Engineer: The target is a DUF5615 domain-containing protein from Thermus: MRLLLDENVERALFLGLKRRHPGLDVVRVVDVGLGGRSDAEVLEWAAREGRVLVSRDHATLSAEAARRIEEGRPMSGLILLRRGVGVGRILEDLELLLTAARPGELENAILYLPF

The starting nanobody, numbered sequentially rather than by an antibody scheme, is: EVQLVESGGGLVQPGGSLTLSCAASGSSFRIYQAAWYRQAPGKKRELVAGIFNNGFASYADSVKGRFTISRDNAKNSVYLQMNSLRAEDTAVYYCAVSDESDLYDLHWGQGTLVTVSS

Analyst: Every structure and change in binding described here is predicted, not measured.

Engineer: The first round is Ala35Val + Phe56Ile. The binder's Ala35, in CDR1, touches target Phe115, while Phe56, in CDR2, covers target Leu97, Ala100, Ala101, Glu105 and Leu106. How does the pair change affinity?

Analyst: It is predicted to lower it. No reliable binding pose emerges, so contacts cannot explain the loss, and neither substitution can be blamed alone.

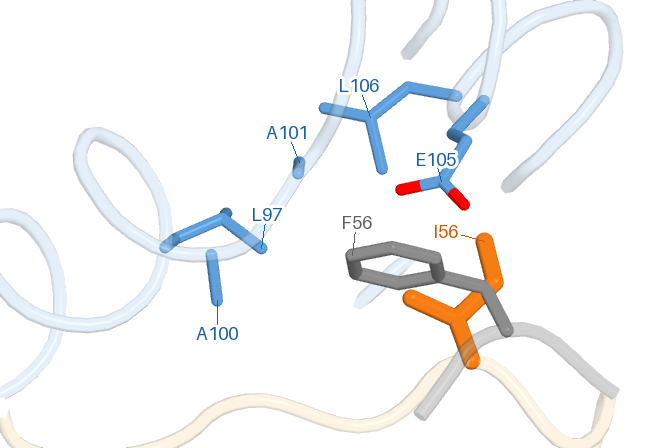
Phe56Ile, with the old side chain gray, the new one orange, and target Leu97, Ala100, Ala101, Glu105 and Leu106 blue. Only one of the repeated predictions is pictured each time, with dashes for its possible hydrogen bonds; the text counts only contacts that most of the models share.

Engineer: Ser58 in CDR2 grazes target Leu96, Leu97, Ala100 and Phe115, and Tyr104 in CDR3 rests on target Asp57 and Arg83. Which direction does binding move with Ser58Tyr + Tyr104Lys?

Analyst: Predicted binding stays about flat. Tyr58 lies against target Leu96, Leu97 and Phe115. Lys104 meets target Tyr112 and hydrogen-bonds through its backbone to target Arg82, while binder Leu103 loses its equivalent bond. Gains and losses may cancel.

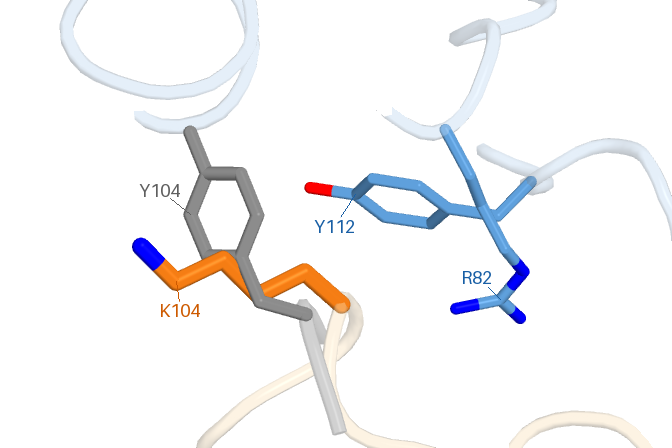
Tyr104Lys with target Arg82 and Tyr112, the old binder overlaid on the new pose.

Engineer: What happens to binding with Phe56Met, which replaces the ring covering the target patch around Leu97 and Ala101?

Analyst: It is expected to stay put. Methionine keeps that patch apart from Ala100, suggesting that a flexible hydrophobic chain can stand in for the ring.

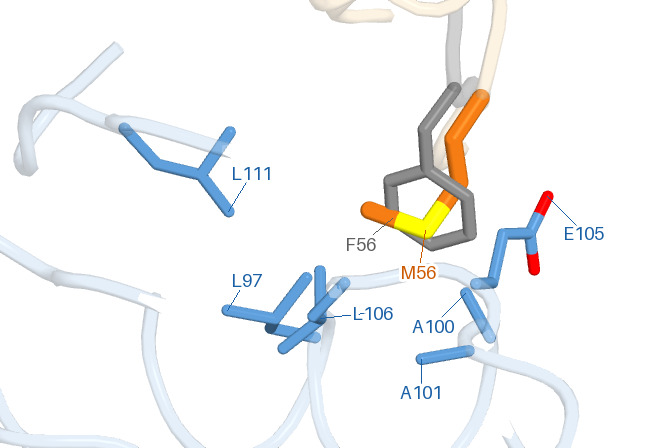
Phe56Met with target Leu97, Ala100, Ala101, Glu105, Leu106 and Leu111.

Engineer: Gly50 in CDR2 only brushes target Phe115. Which direction does affinity move with Gly50Ser?

Analyst: Downward, in the prediction. There is no dependable pose to inspect, but perhaps even a small side chain crowds this spot.

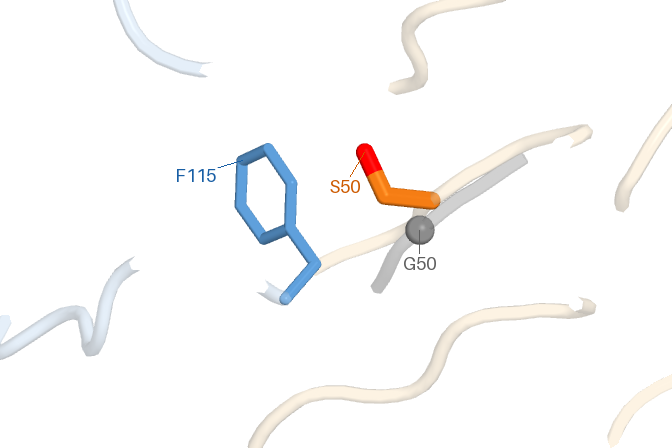
Gly50Ser beside target Phe115.

Engineer: Asn54 in CDR2 lightly contacts target Glu105 and Ala109. Is Asn54Val a stronger or weaker binder than the incumbent, our best design so far?

Analyst: Neither; it is predicted to bind equivalently. Valine settles against target Ala109, a contact that apparently adds little.

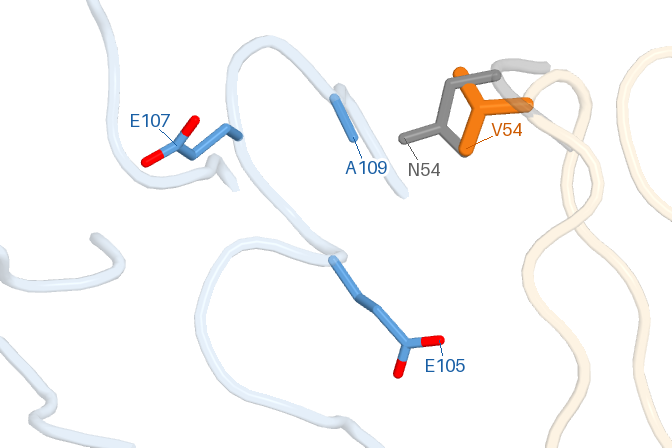
Asn54Val with target Glu105, Glu107 and Ala109.

Engineer: Gln33 in CDR1 lies against target Tyr112 and hydrogen-bonds to its backbone, while Gly50 sits near target Phe115. How does Gln33Val + Gly50Trp change affinity?

Analyst: It lowers predicted affinity, so the starting design remains the incumbent. The pose is uncertain. Valine's side chain cannot hydrogen-bond and tryptophan adds great bulk, so either could be responsible.

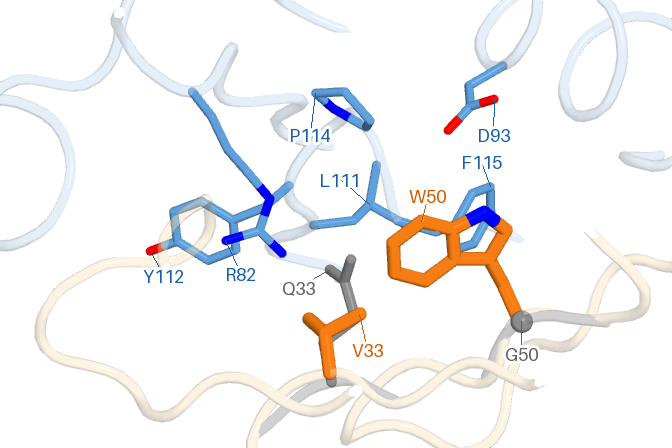
Gln33Val + Gly50Trp overlaid on the earlier pose, with target Arg82, Asp93, Tyr112 and Phe115.

Engineer: Which direction does binding move with Ser58Phe, where serine just reaches target Leu96, Leu97, Ala100 and Phe115?

Analyst: Upward, by prediction, making this the incumbent. The ring contacts target Leu97, Ala100 and Phe115, probably burying hydrophobic surface that serine leaves open. The similar tyrosine brings no gain in the earlier pair, where its hydroxyl or the accompanying Tyr104Lys may offset the benefit.

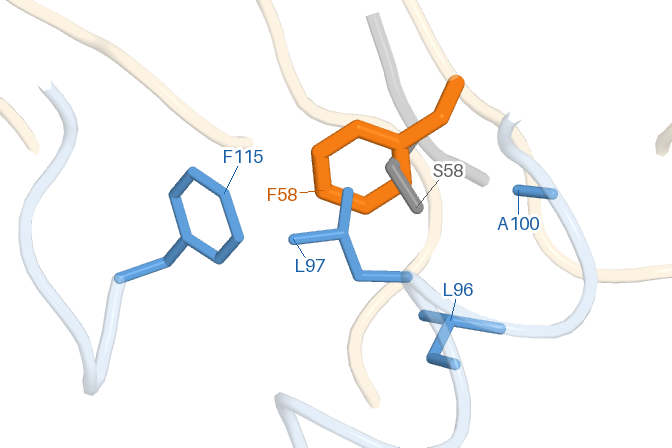
Ser58Phe with target Leu96, Leu97, Ala100 and Phe115.

Engineer: Gln33 now touches target Phe115 as well as Tyr112, and keeps its hydrogen bond. What happens to binding with Gln33Val alone?

Analyst: It is predicted to fall sharply, with no trustworthy pose. Losing the bond to the target backbone is a plausible cause.

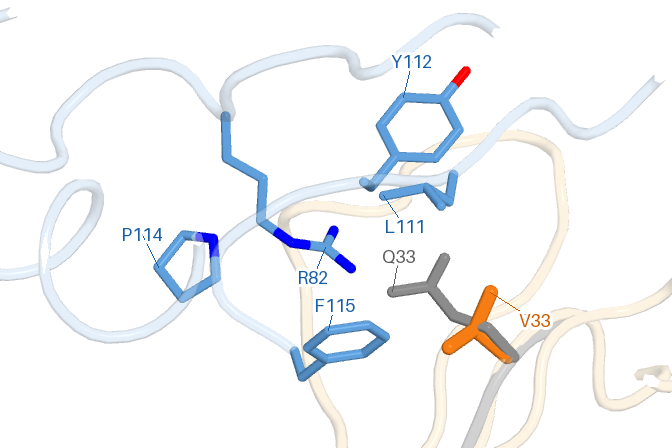
Gln33Val overlaid on the earlier pose, with target Arg82, Leu111, Tyr112, Pro114 and Phe115.

Engineer: Which direction does affinity move with Gln33Ile, replacing that same partner of target Tyr112?

Analyst: Steeply downward in the prediction, again without a settled pose. Isoleucine is larger than valine but also nonpolar, suggesting that hydrophobic bulk cannot replace glutamine's polar tip.

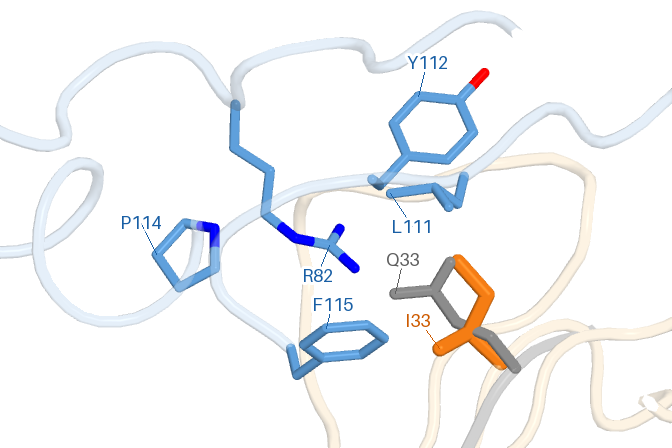
Gln33Ile overlaid on the earlier pose, with target Arg82, Leu111, Tyr112, Pro114 and Phe115.

Engineer: In CDR3, Leu103 touches target Tyr112 and bonds through its backbone to target Arg82. Tyr104 now only skims target Asp57, Arg82 and Arg83. Is Leu103Pro + Tyr104Glu stronger or weaker than the incumbent?

Analyst: It is predicted to be stronger, and both substitutions carry forward. Pro103 keeps leucine's contacts. Glu104 hydrogen-bonds through its backbone to target Arg82 and also bonds to the backbone of target Arg83, though it sits against the target's like-charged Asp57. A stiffer loop or the added bonds may help, but the effects cannot be separated here.

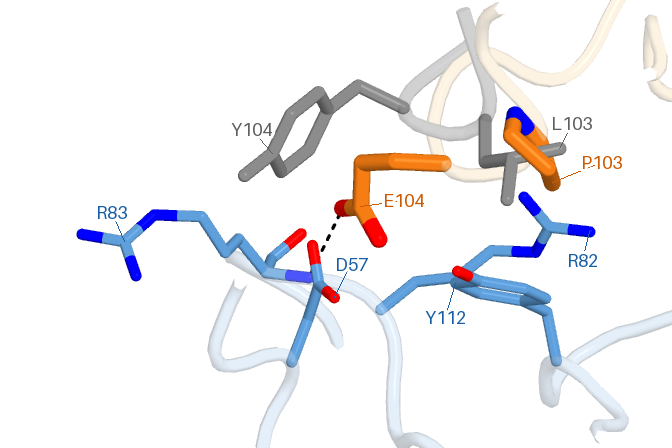
Leu103Pro + Tyr104Glu with target Asp57, Arg82, Arg83 and Tyr112.

Engineer: Gln33 still bonds to target Tyr112 and touches Phe115. How does Gln33Glu change affinity?

Analyst: It is expected to lower it. Glutamate keeps the bond and adds a salt bridge to target Arg82, while binder Tyr32 loses its packing against target Ile110. Burying a charge may cost more than the bridge repays.

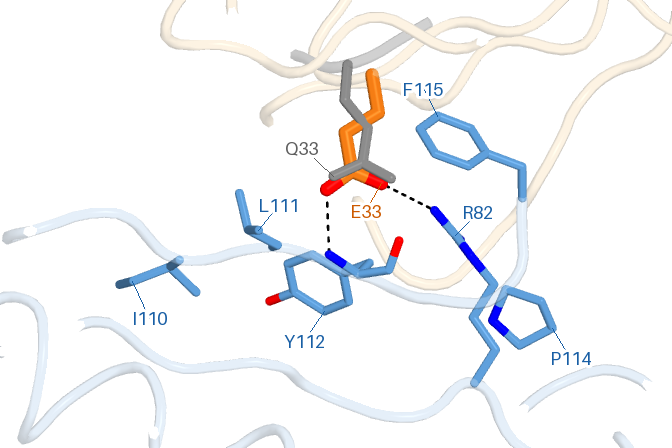
Gln33Glu with target Arg82, Ile110, Tyr112 and Phe115.

Engineer: Ala35 contacts target Phe115, and the binder's own Leu106, in CDR3, leans on target Arg82. Which direction does binding move with Ala35Tyr + Leu106Ile?

Analyst: Far downward, as modelled. Tyr35 still meets Phe115, but Ile106 hardly reaches Arg82. Binder Tyr32 and Gln33 come away from target Tyr112, with Gln33 bonding to the backbone of target Ile110 instead. The bulky tyrosine may displace its neighbours, though neither substitution is tested alone.

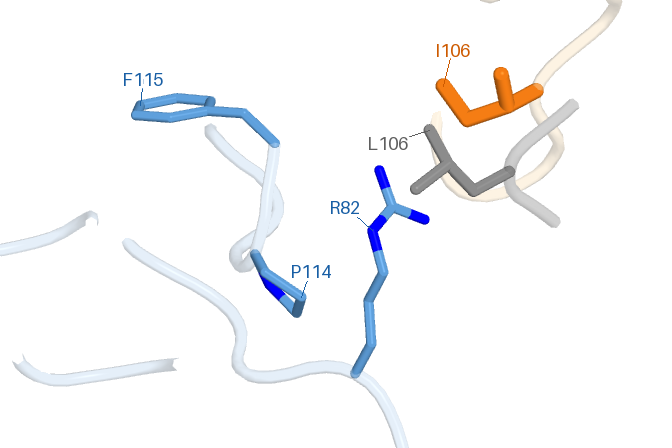
Binder Leu106Ile with target Arg82, Pro114 and Phe115.

Engineer: Phe52 in CDR2 rests on target Leu111. What happens to binding with Phe52Gly?

Analyst: It is predicted to stay about level. Glycine scarcely contacts Leu111, so the ring seems to bring little net benefit.

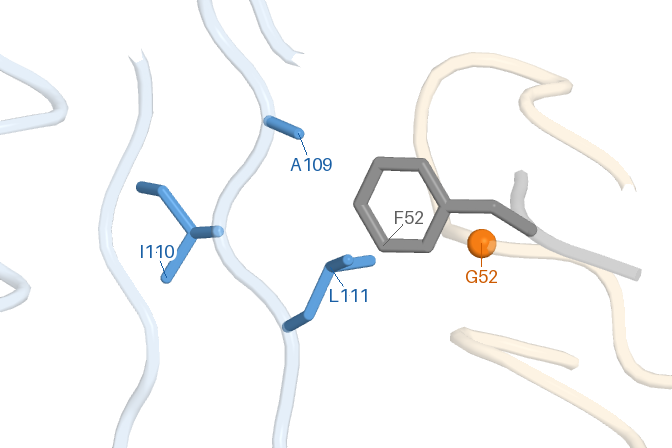
Phe52Gly with target Ala109, Ile110 and Leu111.

Engineer: Which direction does affinity move with Phe52Leu, at the same contact with target Leu111?

Analyst: Computed affinity rises, and this becomes the incumbent. Leucine touches both Leu111 and Phe115 on the target. Its branched shape probably fits this hydrophobic space better than a flat ring, while supplying contact that glycine cannot.

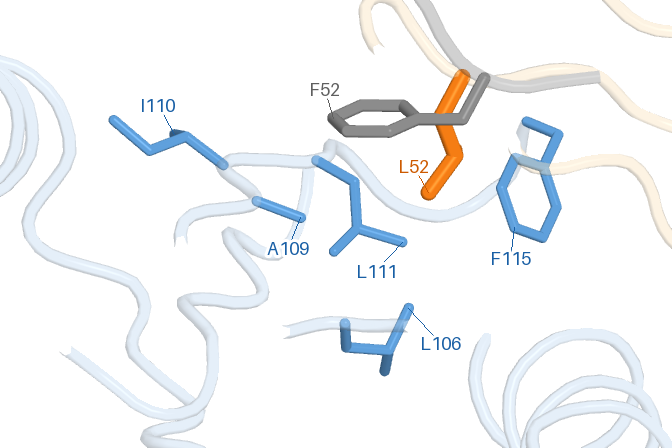
Phe52Leu with target Leu106, Ala109, Ile110, Leu111 and Phe115.

Engineer: With Leu52 in place, Gln33 still touches target Tyr112 and bonds to its backbone. Is Gln33Glu stronger or weaker than this incumbent?

Analyst: Weaker, the prediction says. The salt bridge to target Arg82 returns, the backbone bond holds, and glutamate also meets target Leu111. The contacts do not explain the loss, though it again fits a penalty for stripping water from a charge.

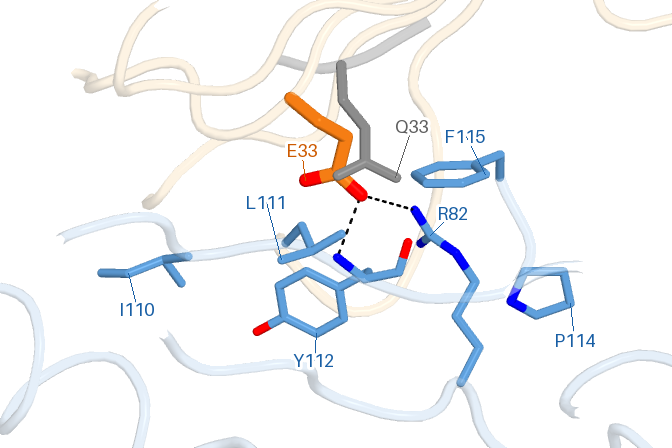
Gln33Glu with target Arg82, Leu111, Tyr112 and Phe115.

Engineer: Phe56 now covers target Ala101, Glu105 and Leu106, and Phe58 covers target Leu96, Leu97 and Phe115. How does Phe56Leu + Phe58Ile change affinity?

Analyst: It raises predicted affinity, and the pair joins the incumbent. Leu56 keeps only target Ala101, Ile58 meets target Leu96, Ala100 and Phe115, and binder Asn54 gains a hydrogen bond to the backbone of target Glu105. Together, the smaller side chains may let CDR2 seat better, despite some lost packing elsewhere.

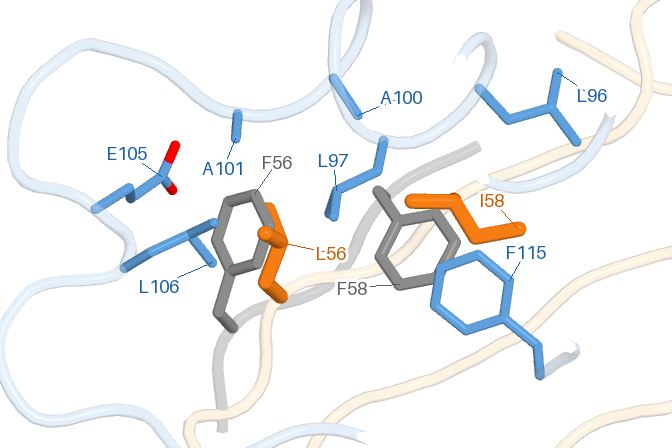
Phe56Leu + Phe58Ile with target Leu96, Leu97, Ala100, Ala101, Glu105, Leu106 and Phe115.

Engineer: Leu56 sits against target Ala101. Which direction does binding move with Leu56Asp?

Analyst: Sharply downward, by prediction. Aspartate loses that contact and brings a negative charge near target Glu105. Repulsion and lost hydrophobic contact probably outweigh the new hydrogen bonds from binder Tyr37 to target Asp93 and binder Ser98 to target Arg82.

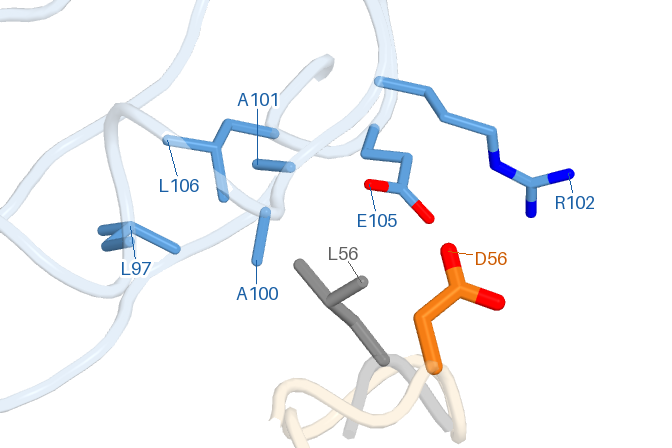
Leu56Asp with target Leu97, Ala100, Ala101, Arg102, Glu105 and Leu106.

Engineer: Asn54 bonds to the backbone of target Glu105, while Pro103 touches target Tyr112 and bonds through its backbone to target Arg82. What happens to binding with Asn54Glu + Pro103Leu?

Analyst: It is expected to stay put, so the incumbent stands. Glu54 finds no steady partner, and Leu103 contacts target Ile110 and Tyr112 without the Arg82 bond. The new packing may compensate, or the lost bonds may matter little.

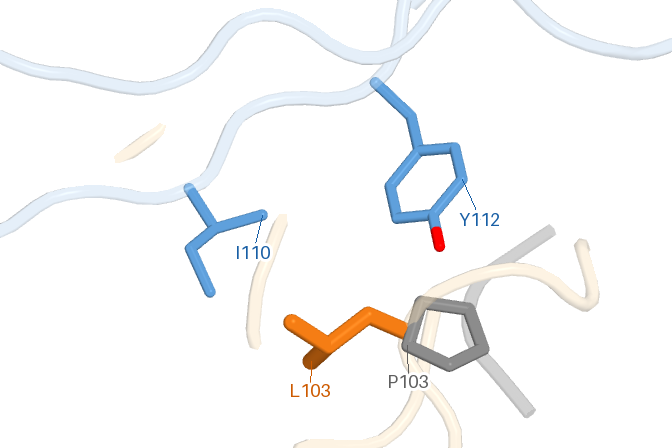
Pro103Leu with target Ile110 and Tyr112.

Engineer: Which design ranks best overall?

Analyst: The one carrying Phe52Leu + Phe56Leu + Ser58Ile + Leu103Pro + Tyr104Glu. It is predicted to bind far better than the start, with a confidently modelled interface: EVQLVESGGGLVQPGGSLTLSCAASGSSFRIYQAAWYRQAPGKKRELVAGILNNGLAIYADSVKGRFTISRDNAKNSVYLQMNSLRAEDTAVYYCAVSDESDPEDLHWGQGTLVTVSS

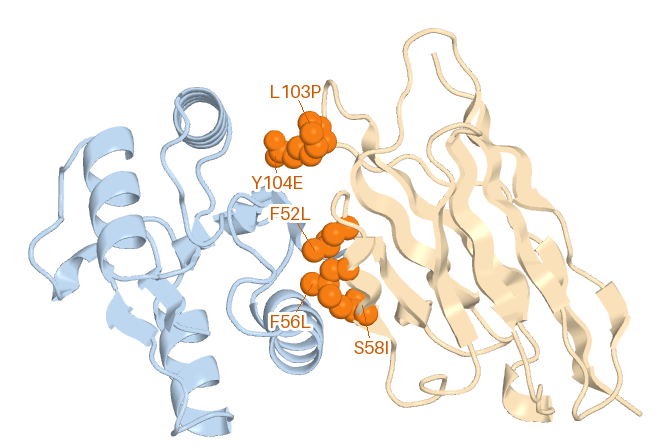
The whole final complex, with the target pale blue, the binder pale orange and side chains that differ from the start as orange spheres.

Engineer: What does this target want from a binder?

Analyst: The predictions favor hydrogen bonds to the backbone of a target strand, from binder Tyr32 to Ile110 and from binder Gln33 to Tyr112. Neutral glutamine at 33 outranks valine, isoleucine and glutamate.

They also favor a hydrophobic enclosure for target Phe115, built from binder Ala35, Tyr37, Leu47, Leu52 and Ile58, with Tyr37 hydrogen-bonding to that residue's backbone and to target Arg89. Medium aliphatic side chains do best at binder positions 52, 56 and 58, though Leu56 and Ile58 are supported only as a pair. The same caution applies to Pro103 and Glu104, which touch target Tyr112 and offer their backbones to target Arg82, with Glu104 also bonding to target His58 in the final model. Binder position 54 appears tolerant.

The predictions argue against negative charge at binder positions 33 and 56, against replacing Gly50 and, on paired evidence only, against enlarging Ala35.